The starting design was a 69-residue helical minibinder that lay with its first and third helices against a helical face of its target, a DUF5133 domain-containing protein from Streptomyces.

Target sequence: MLVPDPKVVRQLLTRYATLRIAHAEQETPQTARGLTEVSDALCTLMGESRILDAITAADEVLLAASRTARARTGRVPDTGEEHSLSLAV

Starting binder: SEKEYLKIFKKIMKLIEKALEDGDEEAKKELRGFLKWLEEIEDEVPDNEVMKELVEILKTLIKVALASN

The predicted pose of the binder on its target:
Amino acid sequence: MLVPDPKVVRQLLTRYATLRIAHAEQETPQTARGLTEVSDALCTLMGESRILDAITAADEVLLAASRTARARTGRVPDTGEEHSLSLAV
Amino acid sequence: SEKEYLKIFKKIMKLIEKALEDGDEEAKKELRGFLKWLEEIEDEVPDNEVMKELVEILKTLIKVALASN
């Protein structure tokens, strides 16, 4: 299990954030249970035992994947150049 | 207030979904603004670990959404 699929990582992290927001708005047994389940899933996926470490690892996977995706589409369907900002990627 | 931040965070989550699923350019434009805003407020939510956690996650998800085509 070398590198988790960035799409799956993103989906779990999105679900975690959604549940975290909902739980912060109103603590319910449903959101607490959902948070426990998604936290466990994310830790398992990232190979971490602590949720904060799993989030850090997920961030790294997603940002690395986004740099790779940008390089492919940044071969630039229409422009070979961009404002200076895009060249830093 | 925390309630106001949470409303904005929910809006950001919806914009992320539109940018990723629909390639919505207006959503991406709004997300660029929200990314700057998140960077500005991250030092202003010092006593709420949940809010700090959410700011970190949202910044990552926005960057992913902006890189999507």

On binder helix 1, L6, F9 and K10 gathered around target I21, while M13 rested on target T14 and A17. Helix 3 supplied the hydrophobic side chains L54 and I57, flanked by polar links from E53 to target Y16 and R20 and from T60 to target D59.

All structures and binding outcomes here were computed, not measured. Each variant was made from the parent sequence, meaning the best design up to that point, and mutations always refer to the binder.

## Variant 1: L20V, L54F, E56M

L20 lay against target R10, L54 against target A17, R20 and I21, and E56 near the like-charged target D59. Predicted affinity fell sharply.

V20 hardly reached target R10, and F54 lost target A17, although M56 found target I55. Binder L6 and F9 also gave up contacts, suggesting that the bulky phenylalanine may have disturbed the fit of helix 1.

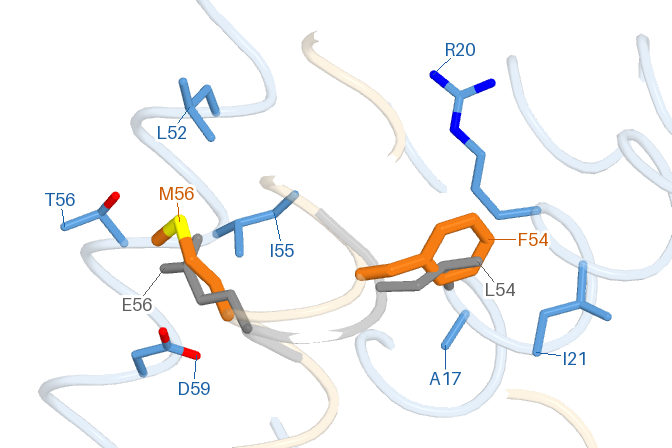
L54F and E56M near target A17, R20, I21, I55 and D59, with old side chains in gray, new ones in orange and target residues in blue. These views use one predicted model apiece and draw its polar contacts as dashes; a bond that most other predictions lack is treated as absent in the text.

## Variant 2: K10N, M13Y, T60R

K10 touched target I21 and formed a salt bridge with target E25, M13 covered target T14 and A17, and T60 hydrogen-bonded to target D59. This variant was expected to be a much weaker binder.

No reliable bound structure emerged. Losing the salt bridge while crowding larger side chains into the interface is a plausible cause.

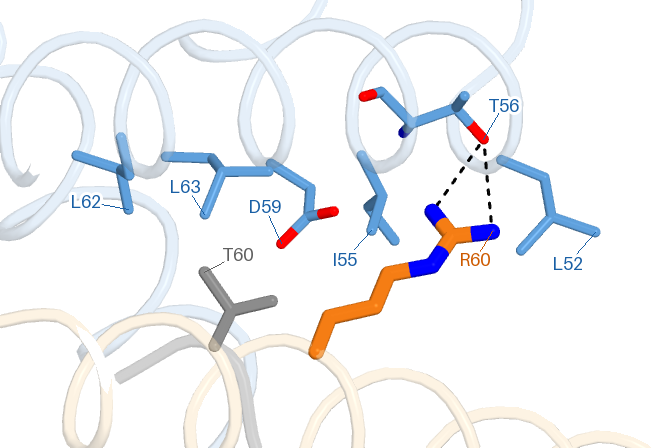
T60R beside target D59, L62 and L63.

## Variant 3: V50A, E56L, T60S

V50 rested on target R20. E56 sat near target D59, while T60 bonded to that aspartate and touched target L62 and L63. Predicted affinity increased, and this became the parent sequence.

A50 still met target R20, L56 grazed target L52 and I55, and S60 kept the hydrogen bond. Binder L61 gained target L13, while L6 lost target E25 and A67 eased off target S66. Relief of charge repulsion may have helped, as may the smaller side chains, but their effects were not separated.

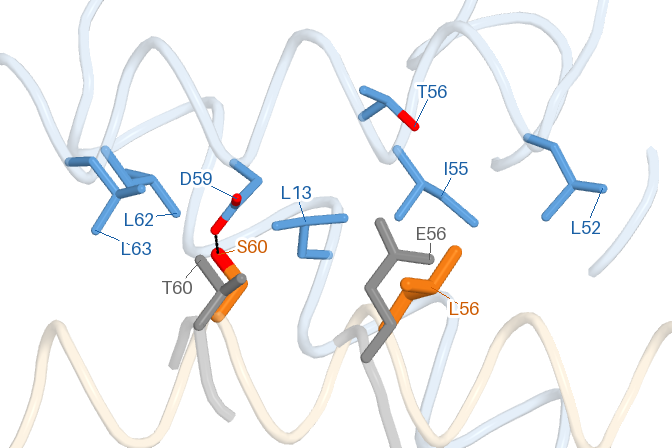
T60S and E56L with target L52, I55, D59 and L62.

## Variant 4: E53M, V64A, A67E

E53 made a hydrogen bond to target Y16 and a salt bridge to target R20. V64 contacted target L62, and A67 brushed target S66 and R70. Together, the mutations were expected to hurt.

M53 settled against target Y16, I51, L52 and I55, A64 retained target L62, and E67 paired with target R70. These contacts apparently could not make up for the polar bonds of E53.

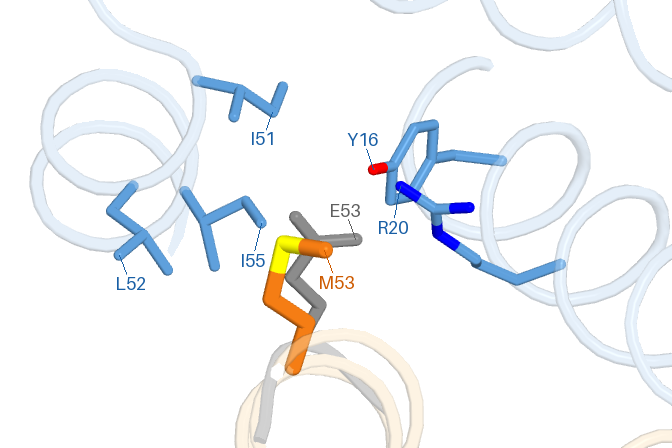
E53M among target Y16, R20, I51, L52 and I55.

## Variant 5: E49D, I57A, L61Y

E49 only skimmed target R20, whereas I57 nestled among target L13, Y16, A17 and I55, and L61 lay on target L13 and T14. Predicted affinity was far lower.

The binder could not be placed with confidence. Alanine may have left a hollow in the hydrophobic center, and tyrosine may have been too large beside it.

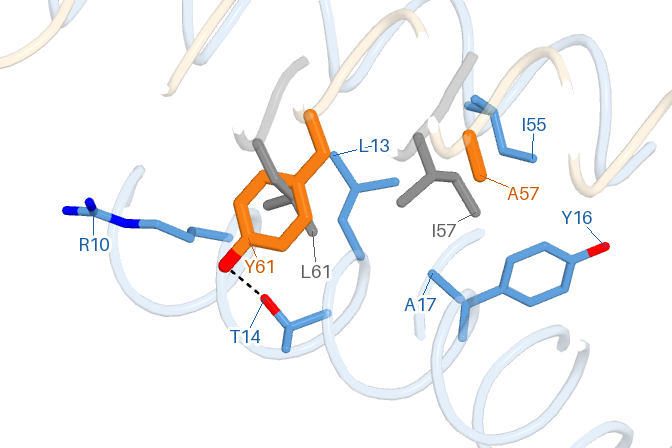
I57A and L61Y facing target L13, T14, Y16, A17 and I55.

## Variant 6: I57F, S60G, L66Y

I57 occupied that same hydrophobic patch, S60 bonded to target D59, and L66 lightly touched target R70. The result was a large decrease in predicted affinity.

F57 reached the same neighbors, but neither G60 nor Y66 held a steady contact. The binder shifted, and E53 lost its hydrogen bond to target Y16. The larger ring may have displaced a helix already loosened by glycine.

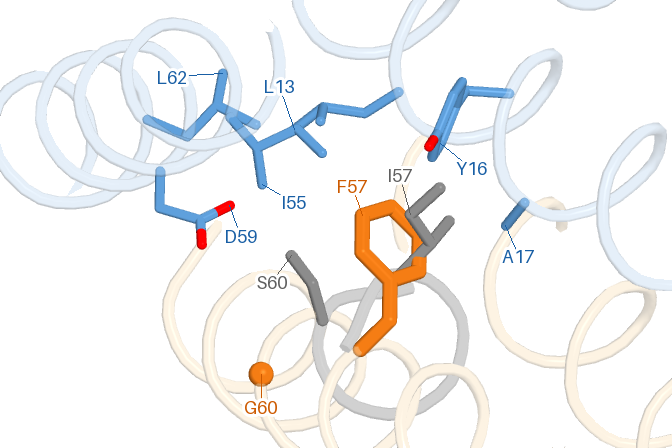
I57F and S60G with target L13, Y16, A17, I55 and D59.

## Variant 7: A50M, S60T, V64A

A50 touched target R20, S60 bonded to target D59, and V64 leaned on target L62. The variant was expected to be a weaker binder.

M50 extended to target A24, which binder L6 no longer packed against. T60 kept the hydrogen bond and binder K63 gained a salt bridge to target D59, but A64 scarcely reached target L62. Poorer packing at both ends of the interface may have outweighed the gains.

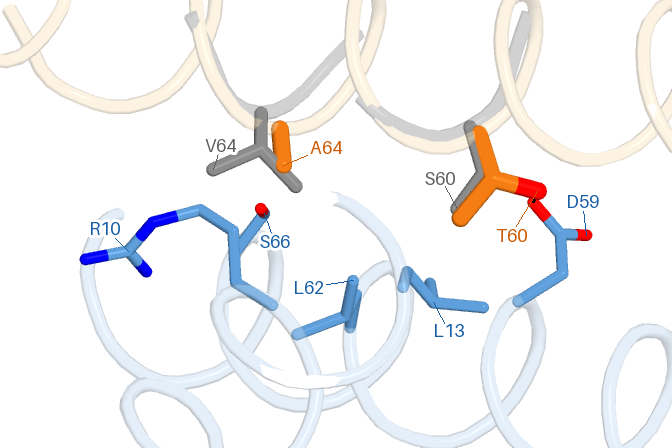
S60T and V64A near target R10, D59 and L62.

## Variant 8: E49K, E53R, A67V

E49 lay at the fringe of target R20, E53 bonded to target R20 and Y16, and A67 grazed target S66 and R70. Predicted affinity decreased.

K49 made no lasting contact, and V67 rested on target S66. R53 still lay against target Y16 and I55, but it lost the polar bonds and put a positive charge beside target R20, probably turning attraction into repulsion.

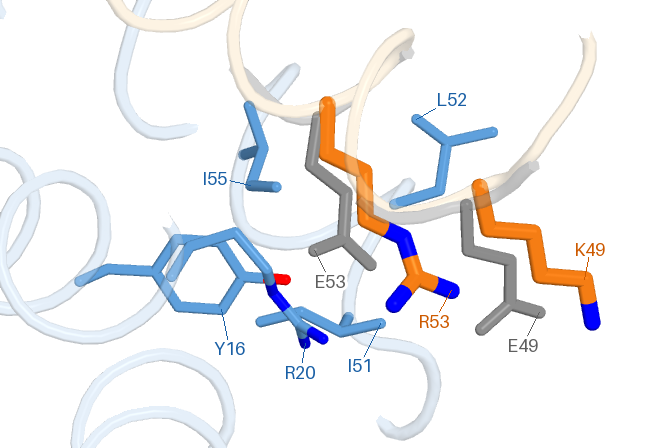
E53R and E49K near target Y16, R20 and I55.

## Variant 9: K10R, L20M, E53D

K10 lay across target I21 and E25, L20 met target R10, and E53 engaged target Y16, R20 and I55. Although all three mutations were conservative, predicted affinity dropped steeply.

The salt bridges and hydrogen bond survived, and M20 still touched target R10. However, R10 on the binder no longer packed against target I21 or E25, nor D53 against target Y16. Side-chain length and shape seem to matter alongside charge.

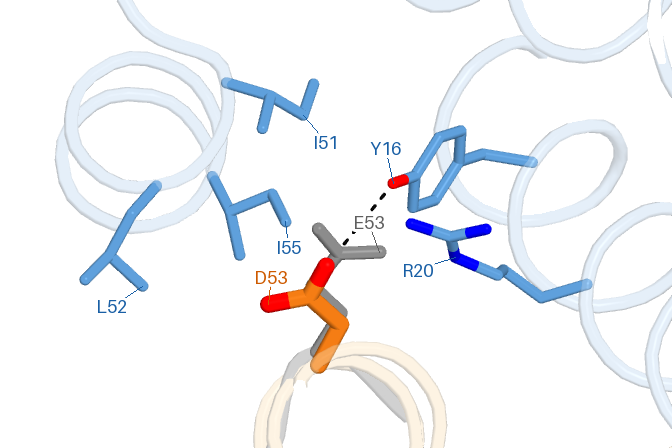
E53D beside target Y16, R20 and I55.

## Variant 10: K10L, A50V, S60Q

In the parent sequence, K10 paired with target E25, A50 touched target R20, and S60 bonded to target D59. This combination was expected to hurt badly.

L10 lost the salt bridge and only grazed target I21, while Q60 touched target D59 without a hydrogen bond. V50 kept its contact, but binder E53 slipped off target I55. The missing polar bonds are a likely explanation.

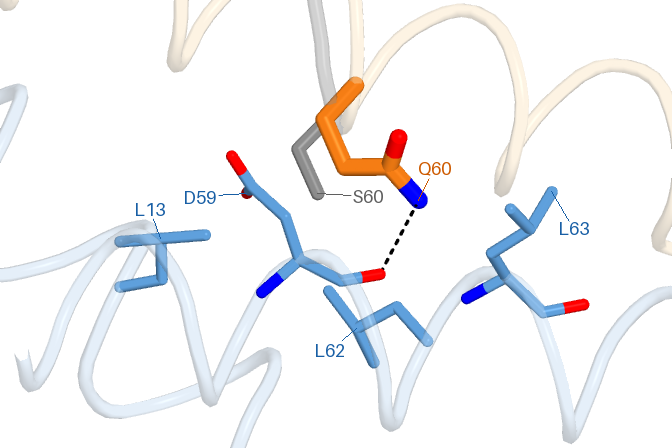
S60Q with target L13, D59, L62 and L63.

## Variant 11: E53Q, L54M, L61D

E53 linked target Y16 and R20, L54 covered target A17, R20 and I21, and L61 sat on target L13 and T14. A much weaker binder was predicted.

The modelled complex was too uncertain to read contacts from. Glutamine cannot form a salt bridge, and aspartate would probably be costly to bury against target L13.

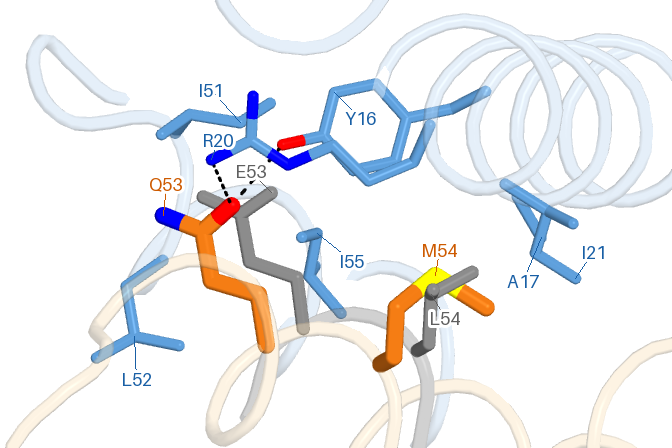
E53Q and L54M facing target Y16, A17, R20 and I21.

## Variant 12: F9N, K10M, E53W

F9 brushed target I21, while K10 and E53 formed salt bridges with target E25 and R20, respectively. Predicted affinity came out far lower.

No dependable binding arrangement was found. Removing both charges may have been responsible, and asparagine may also have destabilized helix 1.

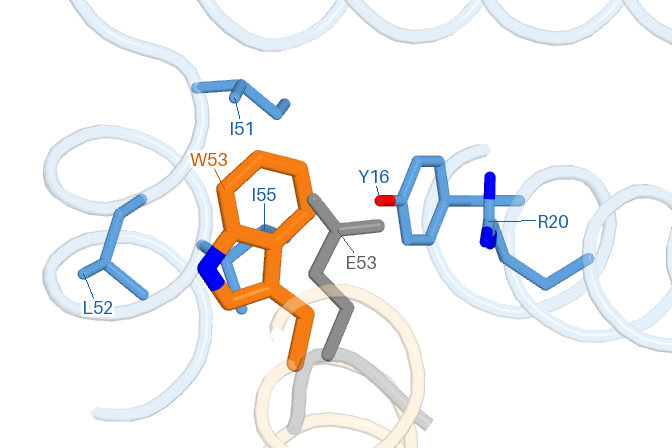
E53W near target Y16, R20 and I55.

## Variant 13: L20I, P46R, K52Y

L20 touched target R10, while P46, on helix 2, and K52, on helix 3, had no consistent target contact. This variant was expected to be a stronger binder, and all three mutations passed into the parent sequence.

I20 stayed on target R10, R46 made no steady contact, and Y52 now lay against target L52. The tyrosine plausibly widened the hydrophobic interface, though it was not tested alone. The contacts do not explain any contribution from R46.

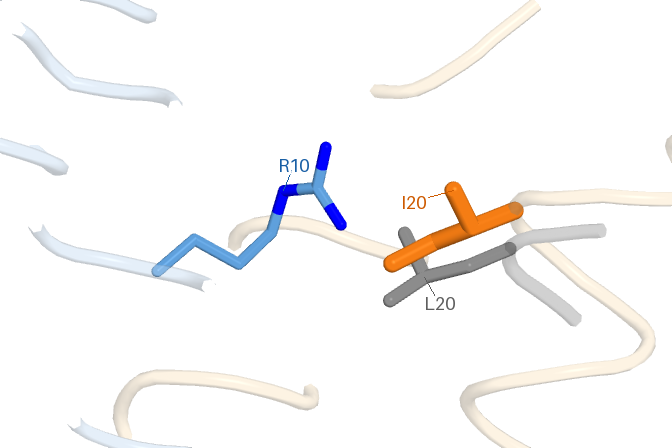
L20I next to target R10.

## Variant 14: F9Q, E53D, L61V

In the new parent sequence, F9 rested on target I21, E53 bonded to target Y16 and R20, and L61 contacted target R10 and L13. Predicted affinity decreased greatly.

The binder's position was unresolved. Each replacement was smaller than the original, so the interface may have lost reach in several places at once.

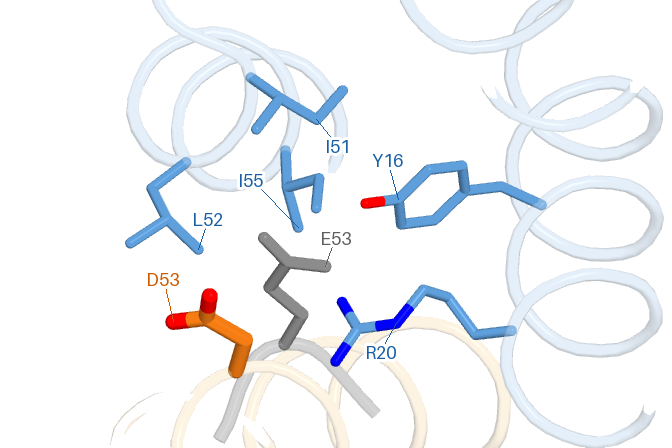
E53D with target Y16, R20, I51, L52 and I55.

## Variant 15: E53F, L54I, S60N

E53 held target Y16 and R20, L54 lay over target A17, R20 and I21, and S60 bonded to target D59. The mutations were expected to weaken binding severely.

F53 traded its polar bonds for packing against target Y16, I51, L52 and I55. I54 lost target A17, and N60 lost the hydrogen bond. Binder Y52 and L61 also parted from target L52 and L13, respectively. The new aromatic contact seems to have been poor compensation.

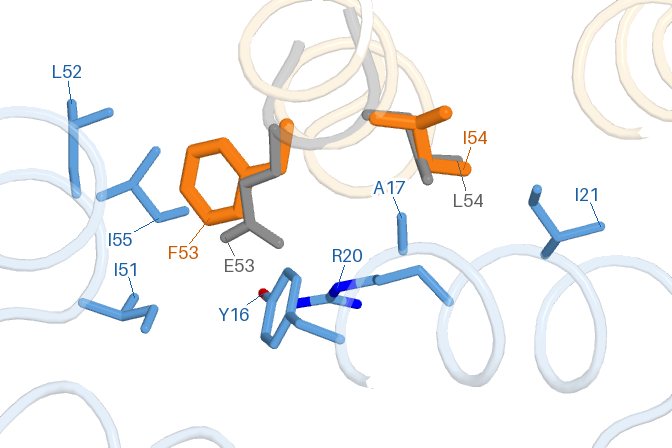
E53F and L54I among target Y16, A17, R20, I21 and I55.

## Variant 16: E2Q, K10Y, L35F

E2 skimmed target A24, K10 touched target I21 and paired with target E25, and L35, on helix 2, had no steady target contact. Predicted affinity was essentially unchanged, and the parent sequence was kept.

Q2 and F35 engaged the target no more than before, while Y10 lost the salt bridge and only brushed target I21. The contacts do not explain this tolerance; the bridge may be dispensable, or another mutation may have offset its loss.

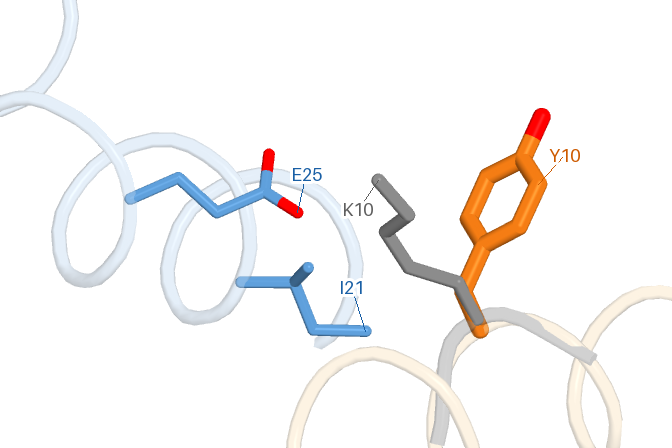
K10Y beside target I21 and E25.

## The resulting design

Variant 13 was the best overall. It carried L20I, P46R, V50A, K52Y, E56L and T60S, with a confidently modelled interface and a predicted affinity far higher than the starting design's.

Final binder: SEKEYLKIFKKIMKLIEKAIEDGDEEAKKELRGFLKWLEEIEDEVRDNEAMYELVLILKSLIKVALASN

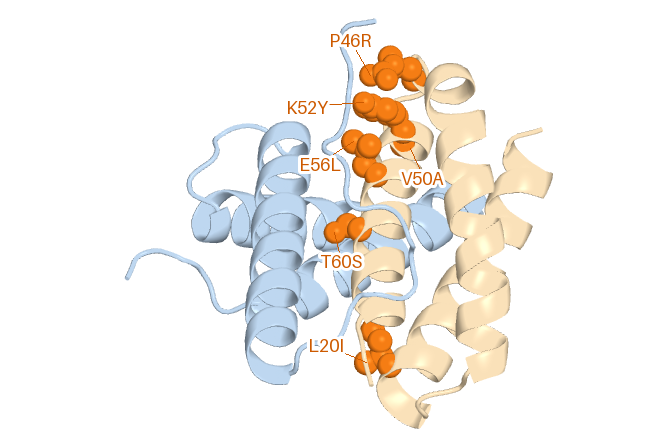
The whole final complex, with the target in pale blue, the binder in pale orange and side chains that differ from the start as orange spheres.

## What this target wants

Mutations always came in groups, so preferences at single positions are inferences. The predictions favor an aliphatic center on binder helix 3, with L54, I57 and L61 covering the surface around target L13, A17, I21 and I55, and V64 reaching target L62. Variants that enlarged, shrank or reshaped these side chains all had lower predicted affinity.

Beside that center, they favor glutamate at binder position 53, where it can pack against and hydrogen-bond to target Y16 while pairing with target R20. Every variant that replaced it, even with aspartate, was expected to bind more weakly. Position 60 appears to suit a small hydroxyl side chain that bonds to target D59. The gains in predicted affinity also came with a small residue at 50, an uncharged one at 56 and a tyrosine at 52 reaching target L52.

On helix 1, the favored design kept L6 and F9 on target I21, M13 on target T14 and A17, and I20 on target R10. Lysine at 10 suits target E25, though its salt bridge may not be essential. Overall, the predictions argue against like charges beside target R20 or D59, bulky rings in the aliphatic center, and trading the polar bonds at binder positions 53 and 60 for extra packing.